Designing a minibinder against a Bacteroidota START-like domain

The site on this START-like domain-containing protein from Bacteroidota mixes nonpolar side chains with hydroxyls, amides and exposed backbone. A binder has to cover the greasy surface while compensating any polar group it cuts off from water. Every structure and outcome here is computed, and none comes from an experiment.

Target sequence: MEKLKFVTEYELRASPKVLFPYISTASGLSQWFAAKVNTLPDHKYDFIWDNESHPARQTSLRQNKSVRFEFLNTGENGHDSNYVDFRLDVSELTQATYLRITDYSTNLDEDELQDMWDGLLDKLKEIVGS

Starting minibinder, 69 residues: SEEERKQRVFRRMVEVYSEYDDDDDEEGVQKRIEIMDENYNLFVNGDIDDEEPILAIMDEGLAELAAAQ

Predicted complex (target, then binder):
Amino acid sequence: MEKLKFVTEYELRASPKVLFPYISTASGLSQWFAAKVNTLPDHKYDFIWDNESHPARQTSLRQNKSVRFEFLNTGENGHDSNYVDFRLDVSELTQATYLRITDYSTNLDEDELQDMWDGLLDKLKEIVGS
Amino acid sequence: SEEERKQRVFRRMVEVYSEYDDDDDEEGVQKRIEIMDENYNLFVNGDIDDEEPILAIMDEGLAELAAAQ
């Protein structure tokens, strides 16, 4: 099954410490990323889009730096799962925070993906004051 | 209203997350955040009707942090 690693990046004015709860917790992600996010045992989260369940596991976390969610039952033989990776960096020149998003999935339409992420990040920027 | 209560609790949680994140014990910070996040999920899903248990957990964690400093 063919997959695309889509990478995009956004500039935000809020600090990593302010932003990180919004990309790493069910309570924070439910404000912008999904209509509902339920916590599950063993570092799992159920992302609800269009009333459909998308269970994932938080497979890595570096406080205020990065977090990765791998979606269950989207790989082959336990490998090559879909994932979303969020990564925060601060520019030494501008002091702006950059959020890098890596979205690895079977969606091969880069324009659709960019439009989707642009819409989601519009919501996040409104919440945190871009 | 119910939505206003949920938003009030969430705003308080974000403030508390920032306070916990000042602790050098990264694993401890992550566990405290996880517990609060799980309780918030129970609250918004209606499994607990009152925000007082969540607020109490927040205050206890802040008191422990202050005592350790």

The binder meets the target through its first two helices and the loop between them. Each mutant is made from the running best, initially this starting design, and compared with it. Changes are always in the binder, and target residues are marked as such.

Changing Lys6 to Phe in the first helix is expected to reduce affinity greatly. Neither side chain holds a steady contact with the target. Some interactions elsewhere disappear, including the hydrogen bond from binder Asp21 to target Asn64, but nothing at position 6 explains the loss. Lys6 stays.

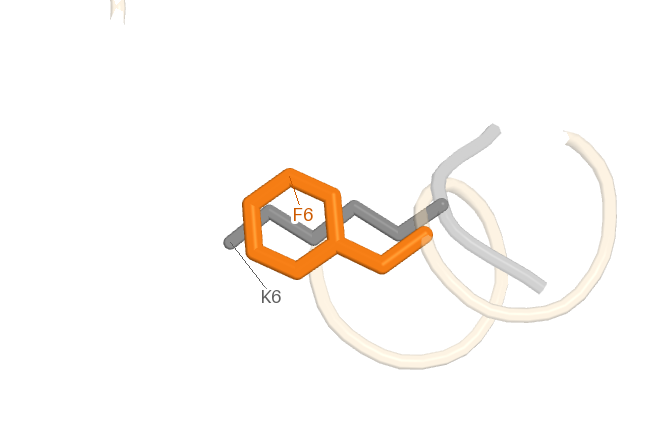
Lys6 to Phe, with the old binder laid onto the new pose, the old side chain gray and the new one orange; target residues, otherwise blue, are too distant to appear. In every panel, a dashed line is a polar contact in that particular model; the text counts only contacts that most of the models share.

In the second helix, Gln30 to Tyr with Ile33 to Asn is expected to enhance affinity. Gln30 rests against target Leu61, whereas Tyr30, in a shifted pose, also reaches target His43 and Gln58 and hydrogen bonds to the latter's backbone. Ile33 only grazes the target, while Asn33 hydrogen bonds to target Ser24 and lies against target Thr25. Either the broad ring or the amide's fit to a polar patch could help. Both changes enter the running best.

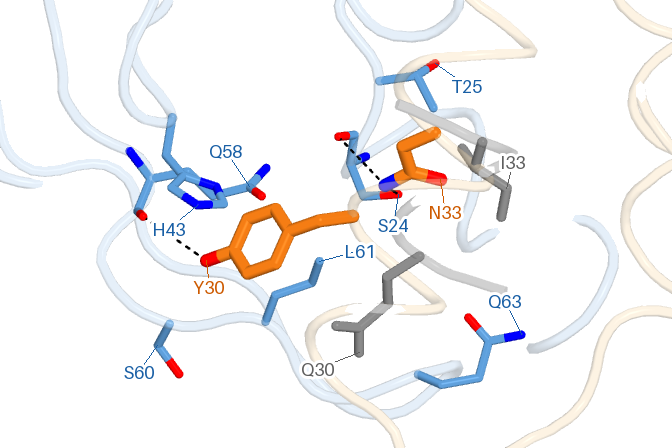
Gln30 to Tyr and Ile33 to Asn, with target Ser24, Thr25, His43, Gln58 and Leu61.

Predicted affinity is about the same with Asp22 to His in the loop and Tyr30 back to Gln. Position 22 just brushes target Gln63 either way, and Gln30 still reaches target His43, Gln58 and Leu61. The ring therefore seems dispensable, which points toward Asn33 for the earlier gain, although His22 clouds the comparison. The running best keeps Asp22 and Tyr30.

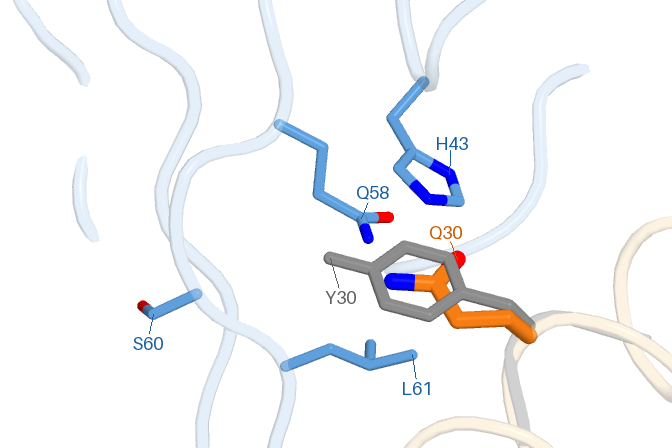
Tyr30 to Gln, with target His43, Gln58, Ser60 and Leu61.

A mutant combining Tyr20 to Glu, Tyr30 to Trp and Asp37 to His is expected to reduce affinity sharply. In the first helix, Glu20 trades a backbone hydrogen bond to target Gln63 for a salt bridge with target Lys17. In the second, Trp30 loses target Gln58, and His37 keeps hydrogen bonds to target Ser27 but lacks aspartate's bond to the backbone of target Ala26. A compact carboxylate may suit those backbone NH groups better than a ring, but the changes cannot be separated. None is kept.

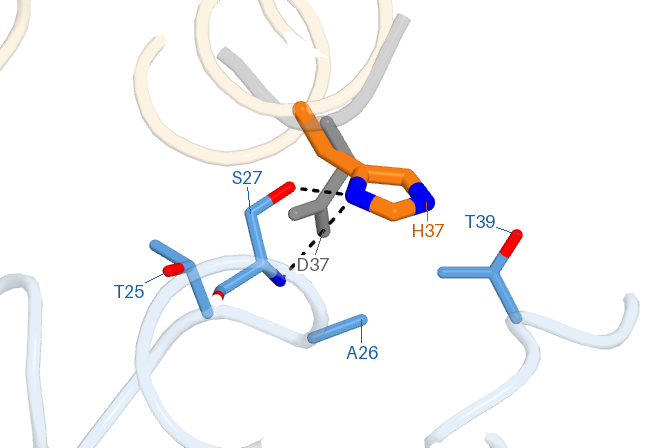
Asp37 to His, with target Thr25, Ala26, Ser27 and Thr39.

Together, Val14 to Leu, Asp23 to Lys and Arg32 to His are expected to reduce affinity by a wide margin. Val14, in the first helix, fits against target Val18, Pro21 and Tyr22, and leucine, though larger, loses the first of these. His32 in the second helix lacks arginine's hydrogen bond to target Gln63, while loop position 23 remains marginal. Binder Asn33 also loses its bonds to target Ser24. Poorer shape matching and lost polar contacts are both plausible causes, and the mutant is dropped.

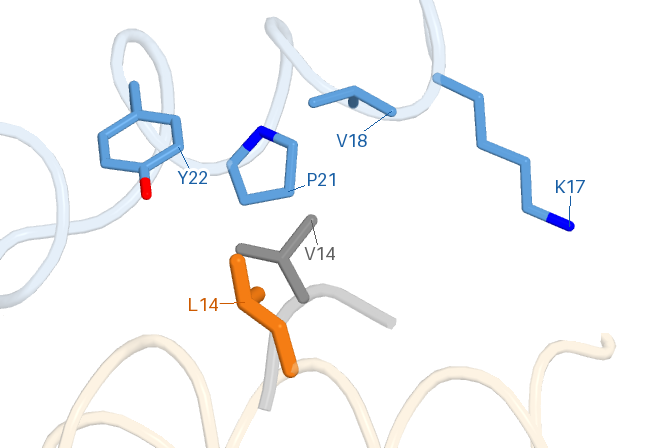
Val14 to Leu, with target Lys17, Val18, Pro21 and Tyr22.

On its own, Ser18 to Ile in the first helix is expected to enhance affinity greatly. Serine touches target Lys17, and isoleucine extends that contact to target Val18, plausibly covering more of the target helix. Binder Tyr17 also settles against target Pro21 and Thr25, and binder Glu3 pairs with target Lys123. The gain comes even though binder Arg32 and Asn33 lose their hydrogen bonds to the target. This mutant becomes the running best.

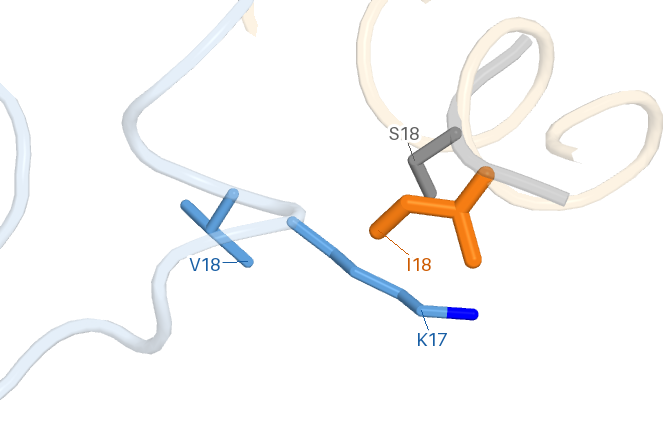
Ser18 to Ile, with target Lys17 and Val18.

Tyr40 to Ser with Asp49 to Thr is expected to leave affinity essentially unchanged. Tyr40, in the second helix, leans on target Ser27 and hydrogen bonds to target Gln31. Serine bonds to target Ser27 instead, so a small hydroxyl side chain may suffice on this polar surface. Loop position 49 has no lasting contact in either form. Neither change is carried forward.

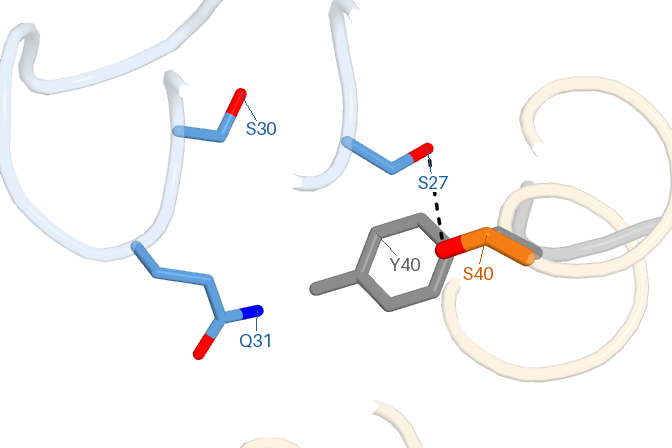
Tyr40 to Ser, with target Ser27, Ser30 and Gln31.

With Ile18 to Glu and Asp22 to Ser, predicted affinity holds roughly level. Glu18 gives up target Val18 but still lies against target Lys17, and Ser22 scarcely reaches target Gln63. This argues against a purely hydrophobic reading of position 18. A side chain longer than serine may be what counts, with glutamate perhaps also suiting the lysine's charge, although no salt bridge appears. The running best is unchanged.

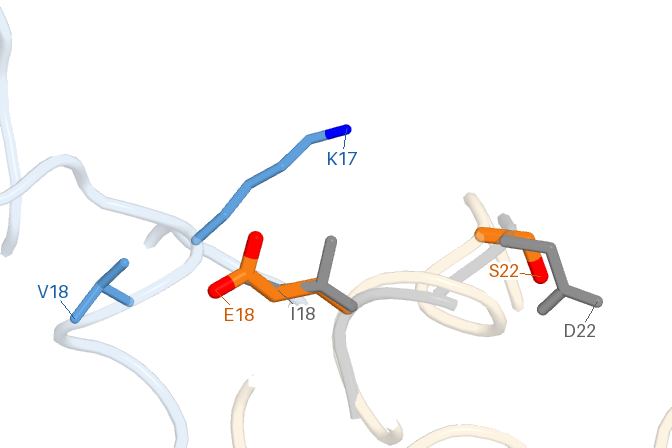
Ile18 to Glu and Asp22 to Ser, with target Lys17 and Val18.

Pairing Val14 to Glu with Asp22 to Asn is expected to reduce affinity steeply. Glu14 contacts and hydrogen bonds to target Tyr22 but abandons target Val18 and Pro21, while position 22 stays off the target. The likelier cause is a carboxylate on a nonpolar patch, where shedding water is costly, though the pairing prevents a firm assignment. Both changes are discarded.

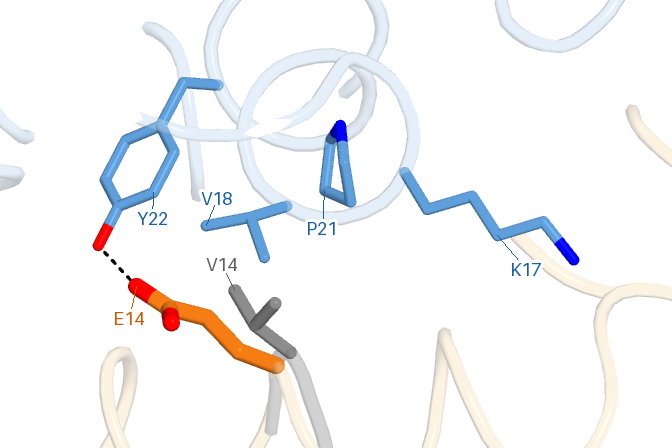
Val14 to Glu, with target Lys17, Val18, Pro21 and Tyr22.

Asp22 to Lys alone makes little difference to expected affinity. Aspartate has no stable contact here, and lysine bonds to target Gln63 through its backbone, which needs no particular side chain. Tolerance of a charge reversal suggests that this side chain mostly faces solvent. Asp22 stays.

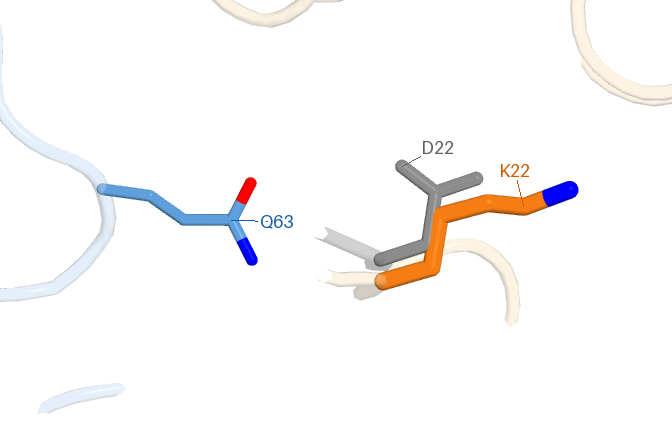
Asp22 to Lys, with target Gln63.

The mutant carrying Asp21 to Pro and Arg32 to Lys is expected to bind about as well as the running best. Proline removes loop residue Asp21's salt bridge to target Lys17 and its hydrogen bonds to target Gln63 and Asn64. However, binder Asp22 takes over the salt bridge, which may cushion the loss. Position 32 only skims target Gln63 before and after. The mutant is not adopted.

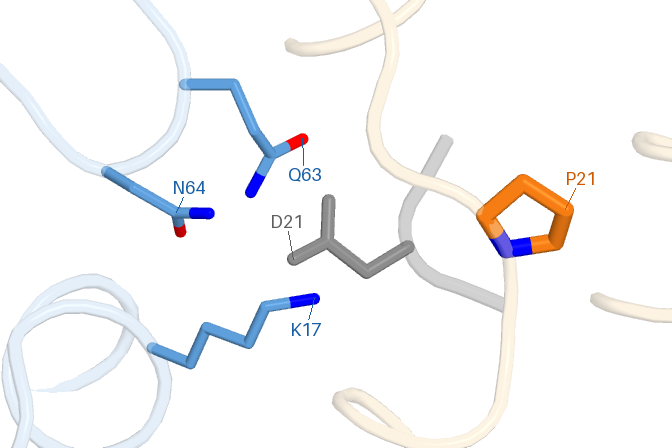
Asp21 to Pro, with target Lys17, Gln63 and Asn64.

Changing Glu27 to Ser, early in the second helix, leaves predicted affinity about where it is. The glutamate makes only a glancing contact with target His43 and the serine has no steady one, so there seems little to lose. Glu27 is retained.

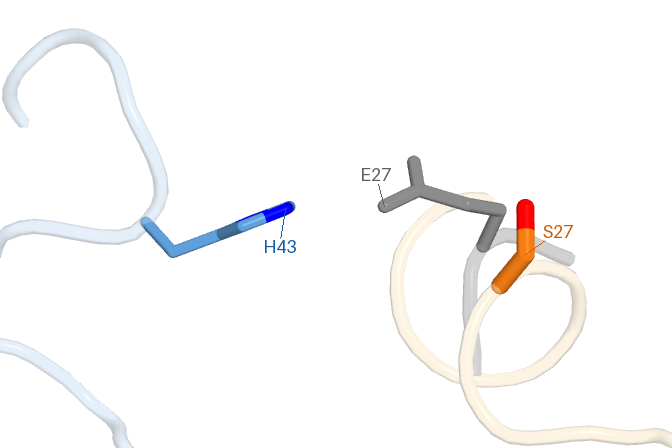
Binder Glu27 to Ser, with target His43.

Made together, Lys6 to Phe, Arg11 to Ala and Gly28 to Val are expected to enhance affinity. Phe6 loses lysine's faint contact with target Gln31, Ala11 brushes target Tyr22 but no longer target Ile127, and position 28 stays clear of the target. The effect may be indirect: replacing glycine could steady the second helix, and binder Tyr17 now engages target Phe20 and Gln63. No single change can be credited, particularly as Phe6 alone is strongly unfavorable in the starting design. All three join the running best.

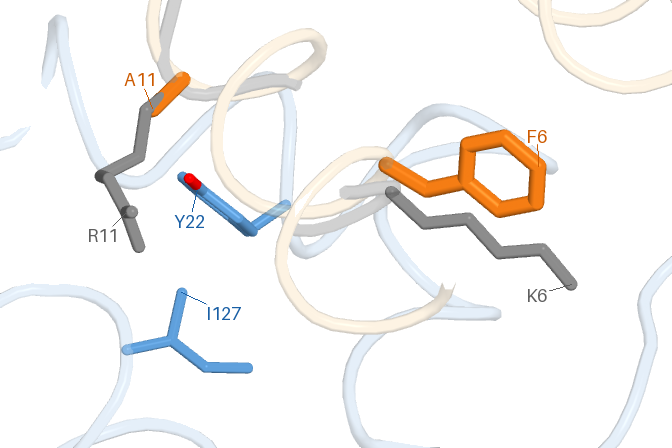
Arg11 to Ala and Lys6 to Phe, with target Tyr22 and Ile127.

Phe10 to Ser, in the first helix, is expected to reduce affinity greatly. The phenyl ring spans target Pro21, Tyr22, Ser27, Gly28 and Gln31, and serine reaches only the last. Because glycine has no side chain, target Gly28 probably leaves room that a flat ring fills and serine cannot. Neighboring contacts also go, including that of binder Val14 with target Val18. Phe10 stays.

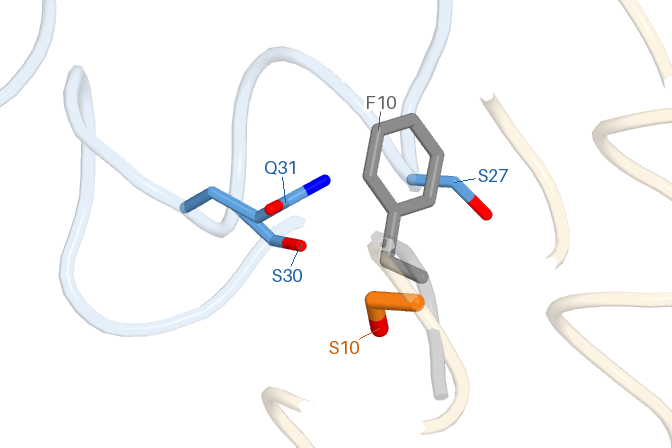
Phe10 to Ser, with the old binder laid onto the new pose and target Ser27, Ser30 and Gln31 drawn.

Combining Gln7 to Phe, Asp37 to Glu and Tyr40 to Gly is expected to reduce affinity severely. Beforehand, Gln7 touches target Ile127, Asp37 bonds to target Ala26 and Ser27, and Tyr40 bonds to target Gln31. The mutant cannot be placed reliably on the target, so there are no new contacts to interpret. Glutamate might overshoot the backbone groups, glycine might loosen the helix, or phenylalanine might crowd the interface. The set is rejected.

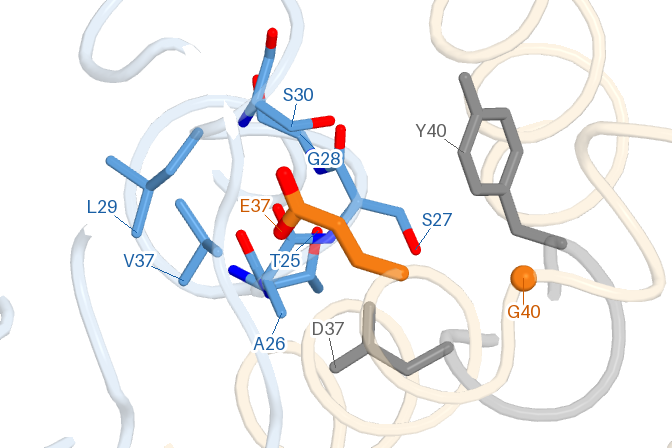
Asp37 to Glu and Tyr40 to Gly, with the mutant laid onto the earlier design's pose beside target Thr25, Ala26, Ser27 and Ser30.

For Gln7 to Met with Tyr40 to Ser, no appreciable shift in affinity is expected. Methionine rests on target Ile127 as glutamine does, suggesting that the amide is unnecessary. Ser40 again replaces tyrosine's contacts with a hydrogen bond to target Ser27. The running best stands.

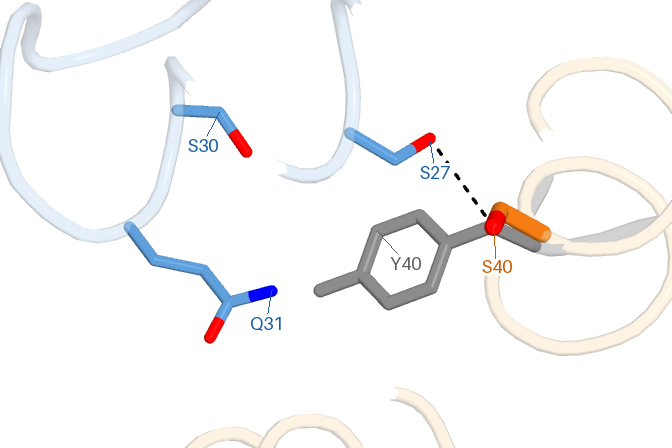
Tyr40 to Ser, beside target Ser27, Ser30 and Gln31.

Tyr30 to His with Arg32 to Asn is expected to reduce affinity greatly. His30 keeps target His43 but loses target Leu61, which glutamine, tyrosine and tryptophan all reach from this position. Asn32 loses arginine's hydrogen bond to target Gln63, and binder Tyr17 stops packing against that residue. The shorter side chains may lack the necessary reach, though their separate shares are unknown. Neither is kept.

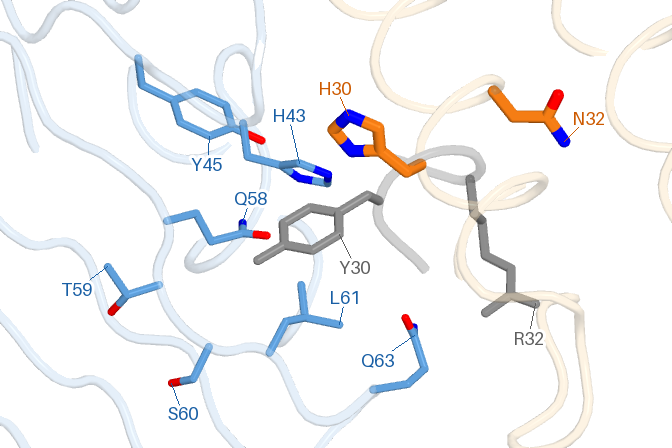
Tyr30 to His and Arg32 to Asn, with target His43, Gln58, Leu61 and Gln63.

The best design overall carries Lys6 to Phe, Arg11 to Ala, Ser18 to Ile, Gly28 to Val, Gln30 to Tyr and Ile33 to Asn. Its interface is modelled with confidence, and its predicted affinity is far above that of the start.

Final sequence: SEEERFQRVFARMVEVYIEYDDDDDEEVVYKRNEIMDENYNLFVNGDIDDEEPILAIMDEGLAELAAAQ

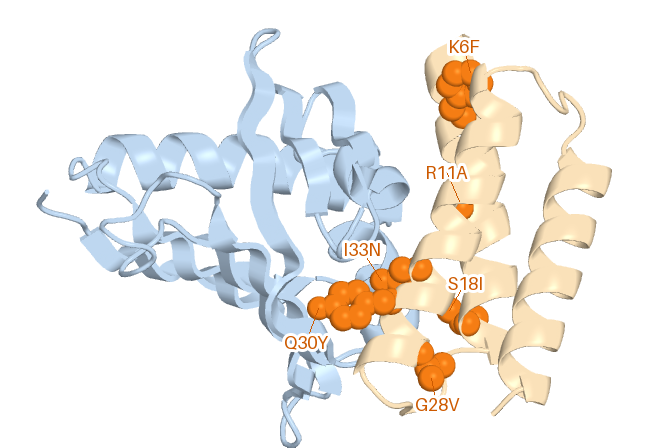
The whole final complex, with the target pale blue, the binder pale orange and side chains that differ from the start as orange spheres.

The predictions favor a binder whose first helix covers target Val18, Pro21, Tyr22 and Gly28 with closely fitted nonpolar groups: a broad aromatic ring at position 10 and, on less direct evidence, a compact valine at 14. Position 18, beside target Lys17, favors something longer than serine. Isoleucine gives the clearest single gain, and glutamate appears tolerated.

Along the second helix, the favored designs place Asp37 against the backbone of target Ala26 and Ser27, Asn33 near target Ser24, and tyrosine or glutamine at 30, within reach of target Leu61. They keep arginine or lysine at 32 and a hydroxyl side chain at 40. These preferences come from combined changes and are correspondingly less certain. An acidic loop residue near target Lys17 may also help, while binder positions 22 and 27 accept substitution.

The predictions argue most directly against shrinking Phe10 to a small polar residue. Leucine or glutamate at 14, histidine or tryptophan at 30, histidine or asparagine at 32, histidine or glutamate at 37, and glycine at 40 appear only in combinations with much lower predicted affinity, and are best avoided unless tested singly.